The surface this nanobody covers is made of two helical stretches and the tail that ends the target chain. One stretch presents a lysine, a glutamine, histidines and glutamates among its leucines, while the other runs into the tail and adds aromatic rings. The target is a putative bacterial pterin-4-alpha-carbinolamine dehydratase.

Target sequence: MNPLSQETCTPCRRGAVGLTPAEVAALLPQLPRWDHIEIEGIPQLQRRFPFKTYLQGLKFVHQVAHLAEENHHHPVLVLEWAQVTVRWWTHTLGGLHRNDFILAARCDDLYREFLRPHFV

Starting nanobody: QVKLEESGGGSVQTGGSLRLTCAASGRTLGIFAMGWFRQAPGKEREFVSGIEWIDGKTGYADSVKGRFTISRDNAKNTVDLQMNSLKPEDTAIYYCAAKVYIFRMSDESKYKYWGQGTQVTVSS

Computed backbone of the complex, before any changes:
Amino acid sequence: MNPLSQETCTPCRRGAVGLTPAEVAALLPQLPRWDHIEIEGIPQLQRRFPFKTYLQGLKFVHQVAHLAEENHHHPVLVLEWAQVTVRWWTHTLGGLHRNDFILAARCDDLYREFLRPHFV
Amino acid sequence: QVKLEESGGGSVQTGGSLRLTCAASGRTLGIFAMGWFRQAPGKEREFVSGIEWIDGKTGYADSVKGRFTISRDNAKNTVDLQMNSLKPEDTAIYYCAAKVYIFRMSDESKYKYWGQGTQVTVSS
């Protein structure tokens, strides 16, 4: 169980303060399957999610997209044969906010449901 | 945002058939799956059948397998439940429901949108 996925996202308004390096370091161990990467100087959270088929990956993209819309916070989604890559960061900060960690954890929860038998 | 409307209920004799339709309207792009639940007098509501929106993957309660068929019409945003070989124990109010997230089809607590229900009565 990941307590991050139980938290509620907060609006990230103009003037919001991003996470310090110490805060990021404290949160990263709670997302052991996510990579802390940097693209063009912007820190991001990234995970690749494997799937057996392209269509299973599309279903996951749909789930993550809906999660993003409900929380007014959007990732990069890359759908490929046999995998989906998800990247979270906060555009208005050019870096990481606690919401990125919350939503990454919720992606992990969604993926666990894809791994379970999906019947009555 | 999502409105569900059932139709097709009614009365039939044992061995008969009925076709229920659920029409979805509103912000339907967010729907992951739609399902049918039923509640007989004095009993808890139970899962009947479900269908996933994108690829049409289906699930059925054991009590209806082989007799009921769920299908989806993407163009009409409708889901149908064809009920064959009906029995008196199929008598119930049938509810259409929709869920946004991937969870077990049979977990009614995960369905966000519900129709008002349609009565199905199967006489001896």
């Amino acid at each position: 169980m990941n307590p991050l996925s139980q938290e509620t996202c907060t609006p990230c308004r103009r003037g919001a303060v991003g996470l310090t390096p110490a805060e990021v370091a404290a949160l990263l161990p709670q997302l052991p399957r996510w990579d802390h990467i940097e693209i063009e100087g912007i820190p991001q959270l990234q995970r690749r999610f494997p799937f057996k088929t392209y269509l299973q990956g599309l279903k996951f993209v749909h789930q993550v997209a809906h999660l993003a819309e409900e929380n007014h916070h959007h990732p990069v989604l890359v759908l490929e044969w046999a995998q989906v890559t998800v990247r979270w960061w906060t555009h208005t900060l050019g870096g990481l906010h606690r919401n990125d960690f919350i939503l990454a954890a919720r992606c992990d929860d969604l993926y666990r449901e894809f791994l379970r038998p999906h019947f009555v | 945002q999502v409105k569900l409307e059932e139709s097709g209920g009614g009365s039939v004799q044992t061995g008969g058939s009925l076709r229920l339709t659920c029409a979805a309207s509103g912000r339907t792009l967010g729907i992951f799956a739609m399902g049918w639940f039923r509640q007989a007098p004095g009993k808890e509501r139970e899962f009947v059948s479900g269908i996933e929106w994108i690829d049409g993957k289906t699930g059925y309660a054991d009590s209806v397998k082989g007799r009921f068929t769920i299908s989806r019409d993407n163009a009409k945003n409708t889901v149908d439940l064809q009920m064959n070989s009906l029995k008196p124990e199929d008598t119930a109010i049938y509810y259409c429901a929709a869920k946004v997230y991937i969870f077990r089809m049979s977990d009614e607590s995960k369905y966000k949108y519900w129709g008002q229900g349609t009565q199905v009565t199967v006489s001896s």

All structures and binding effects here are computed, and only experiments could confirm them. Numbering runs sequentially along each chain, with no antibody scheme. Every change is made in the binder, and each variant is compared with the reference, the best design up to that point.

Does the I54L, Y101D, I102D variant gain or lose affinity? In the reference, I54 rests on target K59 and H62. In CDR3, Y101 lies against target H66, L67 and L110 and hydrogen-bonds to E70, while I102 meets target Q63, F114 and H118.

Result: It loses predicted affinity, and no reliable pose emerges. Putting two carboxylates against partly nonpolar surface is probably costly, though the three changes cannot be separated.

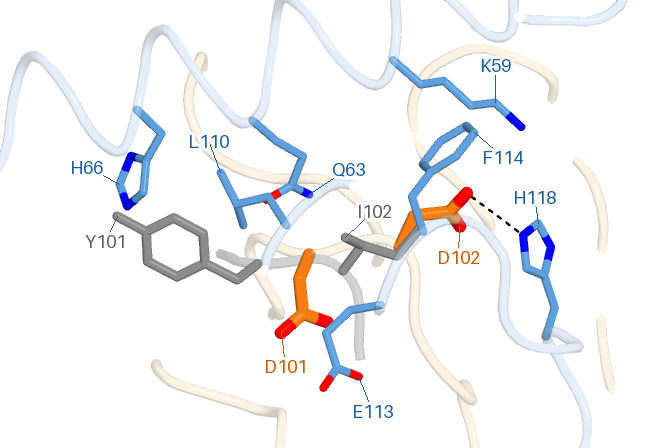
I102D and Y101D near target Q63, H66, L110 and F114, with old side chains gray, new ones orange and target residues blue. The close-ups each come from a single predicted structure, whose polar contacts are dashed; some don't hold up in repeat predictions, and the text doesn't count them.

Do I31T, K57V and Y101P push affinity up or down? I31 grazes target H62, K57 has no steady partner, and Y101 covers the patch around target L67.

Result: Down, by prediction, with the binding mode left uncertain. Proline removes the ring and constrains the backbone, making it a likely but unproven culprit.

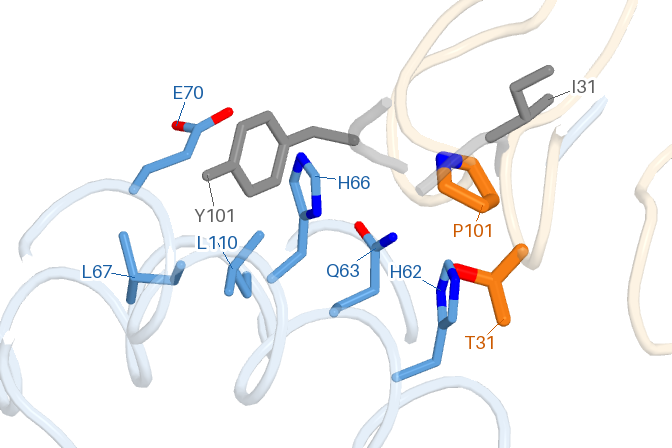
Y101P and I31T, laid onto the reference pose, near target H62, H66, L67 and E70.

Is S106Y an improvement over the reference? This CDR3 serine only brushes target V120.

Result: No, it is predicted to be on par. The tyrosine leans on target F119, and binder K57 reaches target H118, but the added contacts bring no clear benefit. The serine stays.

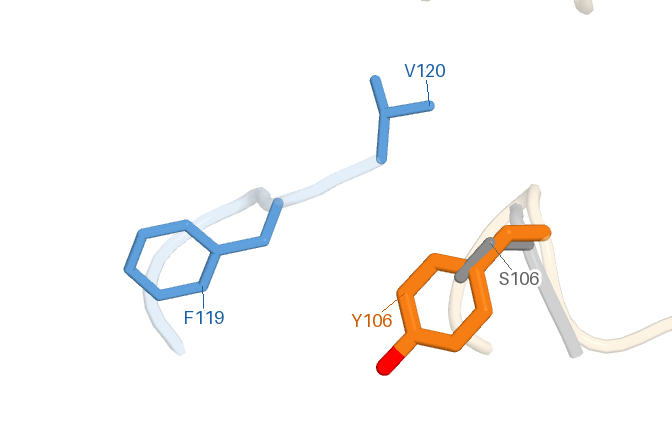
S106Y beside target F119 and V120.

How does E52R alter the interaction? E52, in CDR2, forms a salt bridge with target K59.

Result: The modelled interaction is diminished, and the binder has no convincing placement. Reversing the charge presumably turns attraction to the lysine into repulsion.

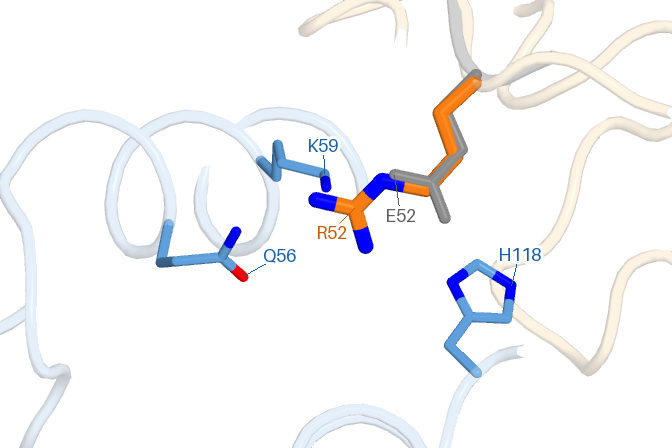
E52R, laid onto the reference pose, with target Q56, K59 and H118.

Are K99L, Y101F and F103Y together harmful or helpful? Within CDR3, K99 makes no lasting target contact, Y101 hydrogen-bonds to target E70, and F103 rests on target E113.

Result: Harmful, the prediction suggests, and the pose is unresolved. Phenylalanine lacks the hydroxyl for the bond to target E70, which may matter, but either of the other changes could contribute.

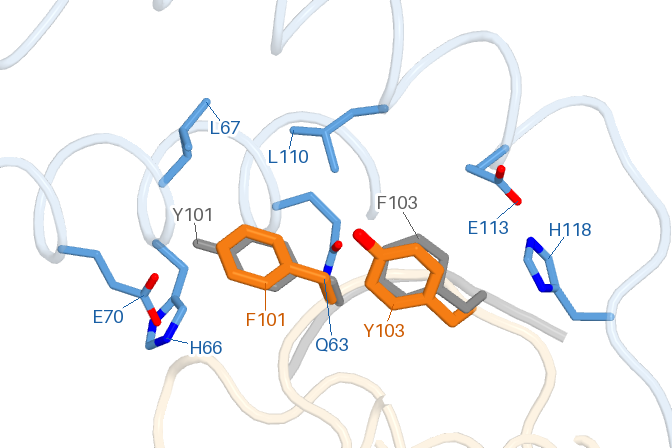
Y101F and F103Y with target H66, E70, L110 and E113.

Does Y101A alone gain or lose affinity? It removes the ring that spans target H66, L67, E70 and L110.

Result: It is predicted to lose affinity, with no dependable pose. This isolates the tyrosine, whose packing and hydrogen bonding appear to anchor CDR3.

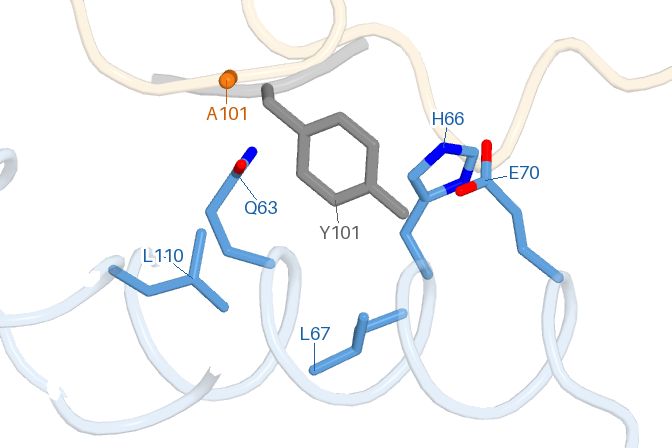
Y101A with target H66, L67, E70 and L110.

Which way do I31Y, I54K and I102R move affinity? I31 skims target H62, I54 lies on target K59 and H62, and I102 sits among target Q63, F114 and H118.

Result: Down, in the computation, and the complex is poorly defined. A positive charge beside target K59 and another in place of a nonpolar contact are both plausible causes.

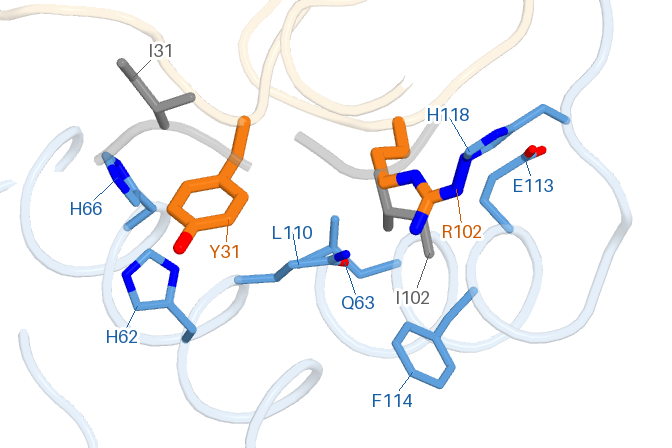
I102R and I31Y with target H62, Q63, F114 and H118.

Is F103S an improvement for binding? The reference holds this CDR3 phenylalanine against target E113.

Result: Yes, a large predicted improvement, and it becomes the reference. Serine makes only glancing contact with target E113 and H118, so new contacts do not explain the gain. A small polar residue may leave the glutamate better hydrated or let the loop settle.

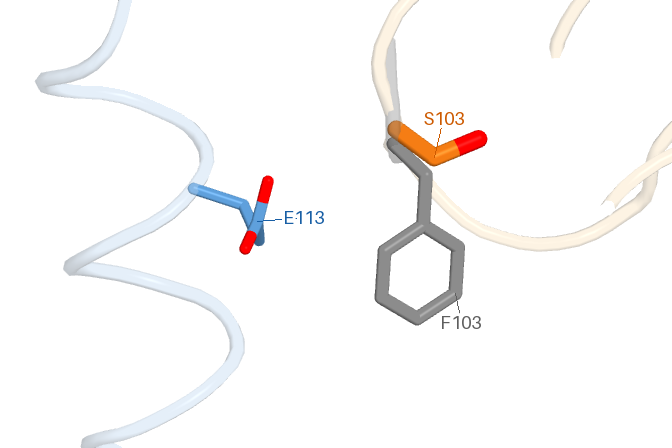
F103S beside target E113.

What does T58N do to the interaction? This CDR2 threonine sits at the fringe of target F119.

Result: The computed interaction is enhanced, and the change is kept. Asparagine touches that ring just as lightly, so the contacts offer no explanation.

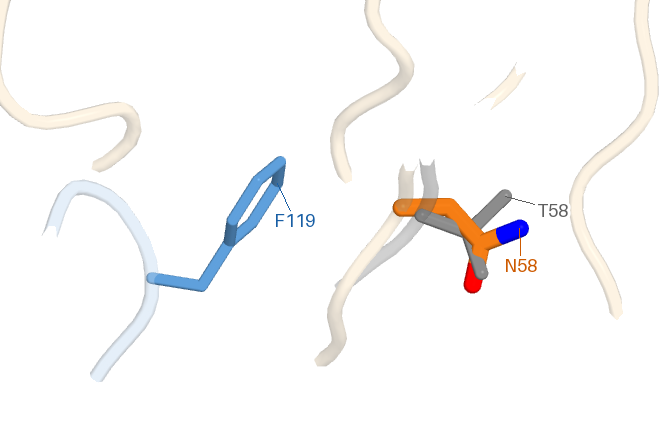
T58N beside target F119.

Is E52S harmful or helpful? In the current reference, E52 both pairs with target K59 and lies against target F119.

Result: Very harmful, by prediction, leaving no trustworthy pose. Since neutral serine and positive arginine both fare worse, the glutamate's salt bridge itself seems important.

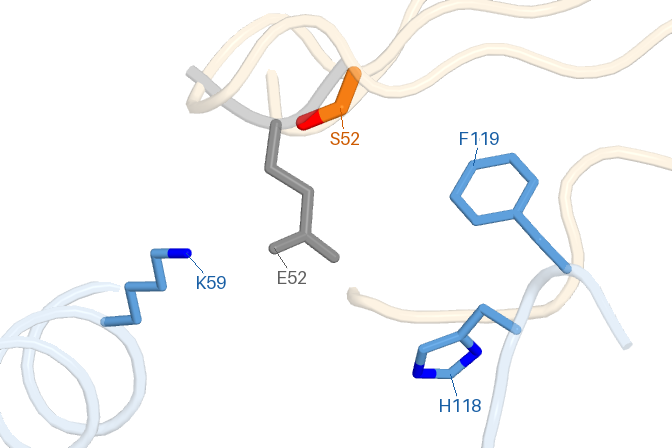
E52S with target K59, H118 and F119.

Does G30H gain or lose affinity? This CDR1 glycine scarcely reaches target H62 and H66.

Result: Neither; predicted affinity is about conserved, and glycine stays. The histidine packs against target H66 and hydrogen-bonds to it, perhaps only repaying the cost of shedding water.

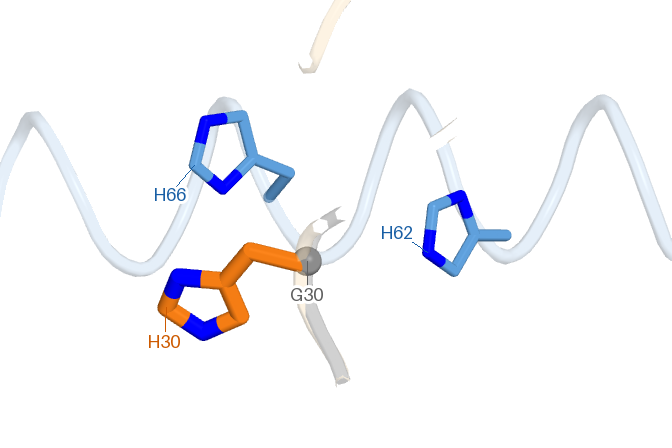
G30H with target H62 and H66.

Does D55W push affinity up or down? D55, in CDR2, lies against target K59 and forms a salt bridge with it.

Result: Down, as modelled. Tryptophan contacts target L58 and K59, but the salt bridge goes and binder I54 loses its packing on that lysine. Bulk seems a poor substitute for charge here.

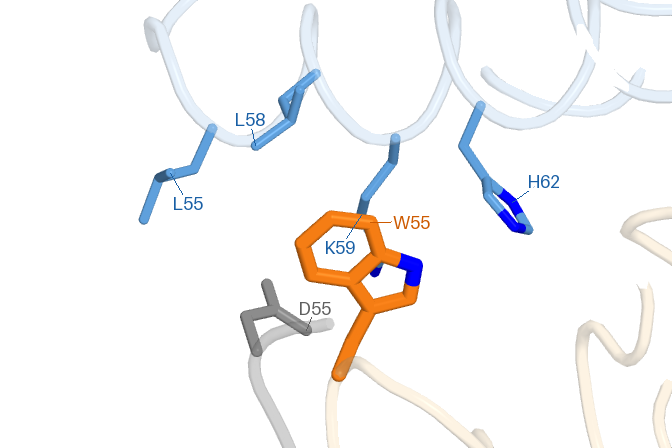
D55W with target L55, L58, K59 and H62.

Is I54V an improvement over the reference? This CDR2 isoleucine now nestles against target L58, K59 and H62.

Result: No, it is a predicted step backward. Valine, one carbon smaller, merely grazes target L55, suggesting that the site needs isoleucine's reach.

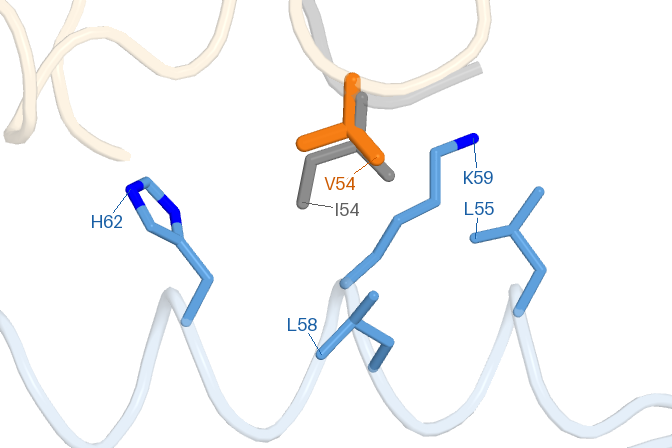
I54V with target L55, L58, K59 and H62.

How does G59N alter the interaction? The binder's G59, in CDR2, makes faint contact with target F119.

Result: The predicted interaction is diminished. Asparagine brushes target V120, and binder F47 and S106 now pack there too, while binder E52, K57 and M105 lose their packing on target F119. The added side chain may nudge the tail into a less favorable position.

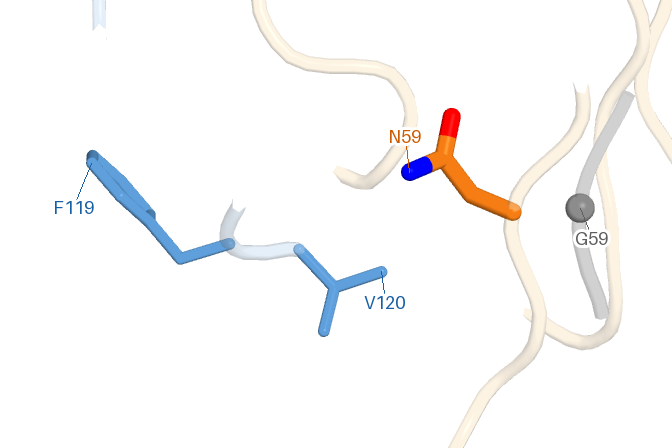
G59N with target F119 and V120.

Is the combination of I31T, K57E and R104L harmful or helpful? I31 lightly touches target H62, K57 rests on target F119, and R104 skims target P117, H118 and V120.

Result: Helpful, according to the prediction, and all three carry forward. E57 adds a salt bridge to target K59 while still meeting F119, and L104 packs against target F119 and V120. T31 stays peripheral, though binder R27 gains a hydrogen bond to target H66, and binder L29 settles on target A65 and H66. Both the extra acid and the nonpolar cover for the tail make chemical sense, but no single change can claim the credit.

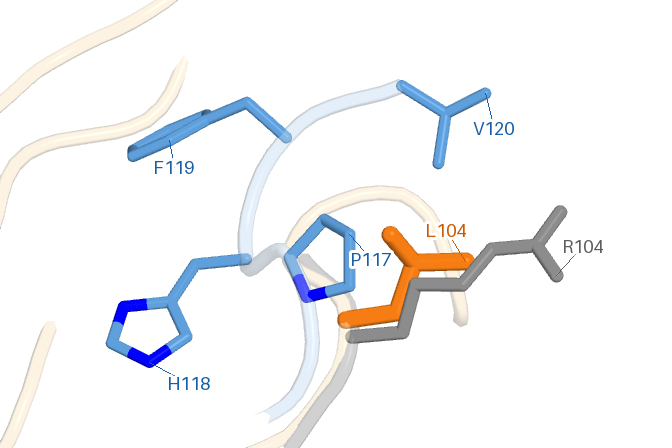
R104L with target P117, H118, F119 and V120.

Does the L29Q, I54E, I102S variant gain or lose affinity? L29 lies on target A65, H66 and E69, with its backbone bonded to H62. I54 covers target L58, K59 and H62, and I102 meets target Q63, E113, F114 and H118.

Result: It loses a great deal of predicted affinity. Q29 keeps only faint contacts, and E54 retains just target K59. S102 still touches target F114 and H118 and adds a hydrogen bond to Q63. Elsewhere, binder F32 shifts from target K59 and Q63 to H118, and binder R27 loses its bond to target H66. Polar groups apparently cannot replace this set of nonpolar contacts.

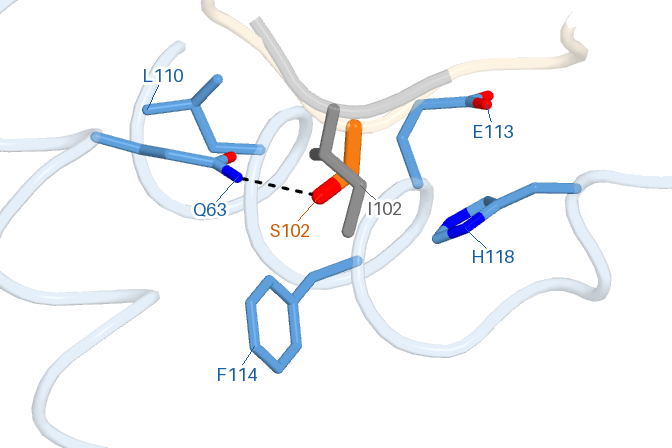
I102S with target Q63, E113, F114 and H118.

Does R27Q send affinity up or down? This CDR1 arginine packs against and hydrogen-bonds to target H66, and forms a salt bridge with target E70.

Result: Down, by the computed estimate. Glutamine finds no steady partner, and binder L29 loses its packing, although binder L104 and M105 gain contact with target H118. The long, charged arginine may hold CDR1 against the helix.

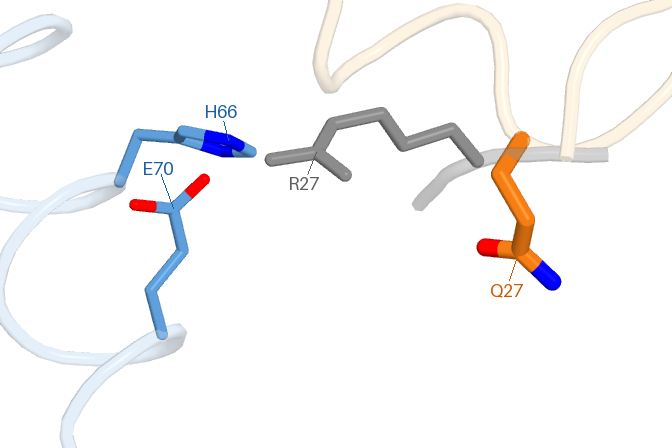
R27Q with target H66 and E70.

Is M105T an improvement? M105, in CDR3, rests on target F119 and shares a backbone-to-backbone hydrogen bond with target H118.

Result: No, it is a large step backward in predicted binding, with no credible pose. Short, branched threonine may both miss the ring and disturb the backbone pairing.

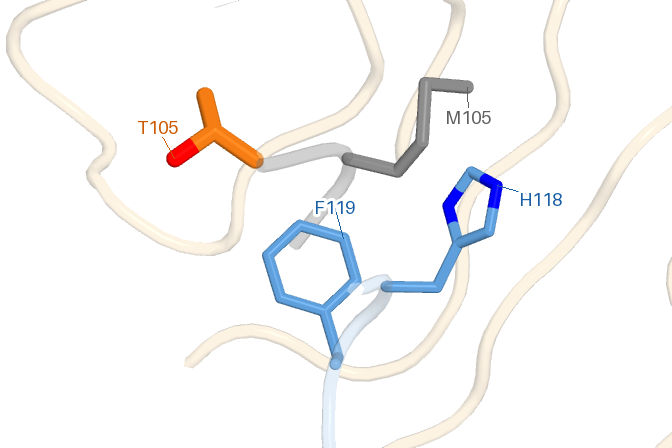
M105T with target H118 and F119.

The best design overall carries I31T, K57E, T58N, F103S and R104L. It is predicted to bind far better than the start, and its interface is modelled with confidence.

Final nanobody: QVKLEESGGGSVQTGGSLRLTCAASGRTLGTFAMGWFRQAPGKEREFVSGIEWIDGENGYADSVKGRFTISRDNAKNTVDLQMNSLKPEDTAIYYCAAKVYISLMSDESKYKYWGQGTQVTVSS

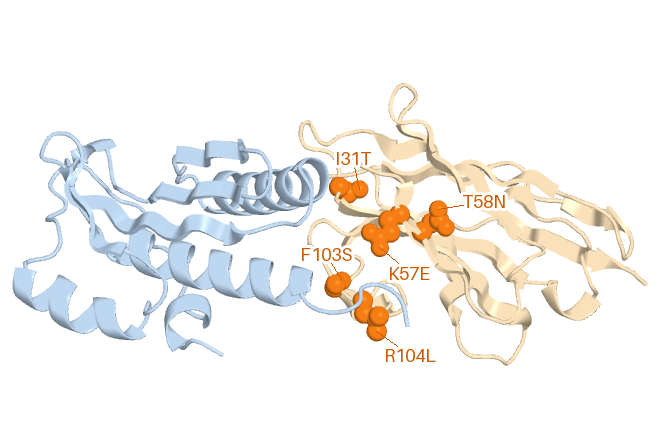
The whole final complex, with the target pale blue, the binder pale orange and side chains that differ from the start as orange spheres.

The predictions favor a binder that surrounds target K59 with acids, here E52, D55 and E57, with I54 supplying nonpolar reach beside them. Further along that helix, they favor tyrosine at binder position 101 and arginine at 27, both engaging target H66 and E70. Binder L29 and I102 add nonpolar packing, though they are changed only in combinations, and the backbone of binder V100 and I102 holds target Q63.

At the tail, the predictions favor keeping target F119 covered, with methionine at binder position 105 and probably leucine at 104. They also prefer a small serine at binder position 103, glycine at 59 and, for unclear reasons, asparagine at 58. They disfavor removing or reversing the negative charge near target K59, shortening the nonpolar anchors or making them polar, and putting phenylalanine against target E113. Extra rings at the rim, at binder positions 30 and 106, add contacts without a clear predicted gain.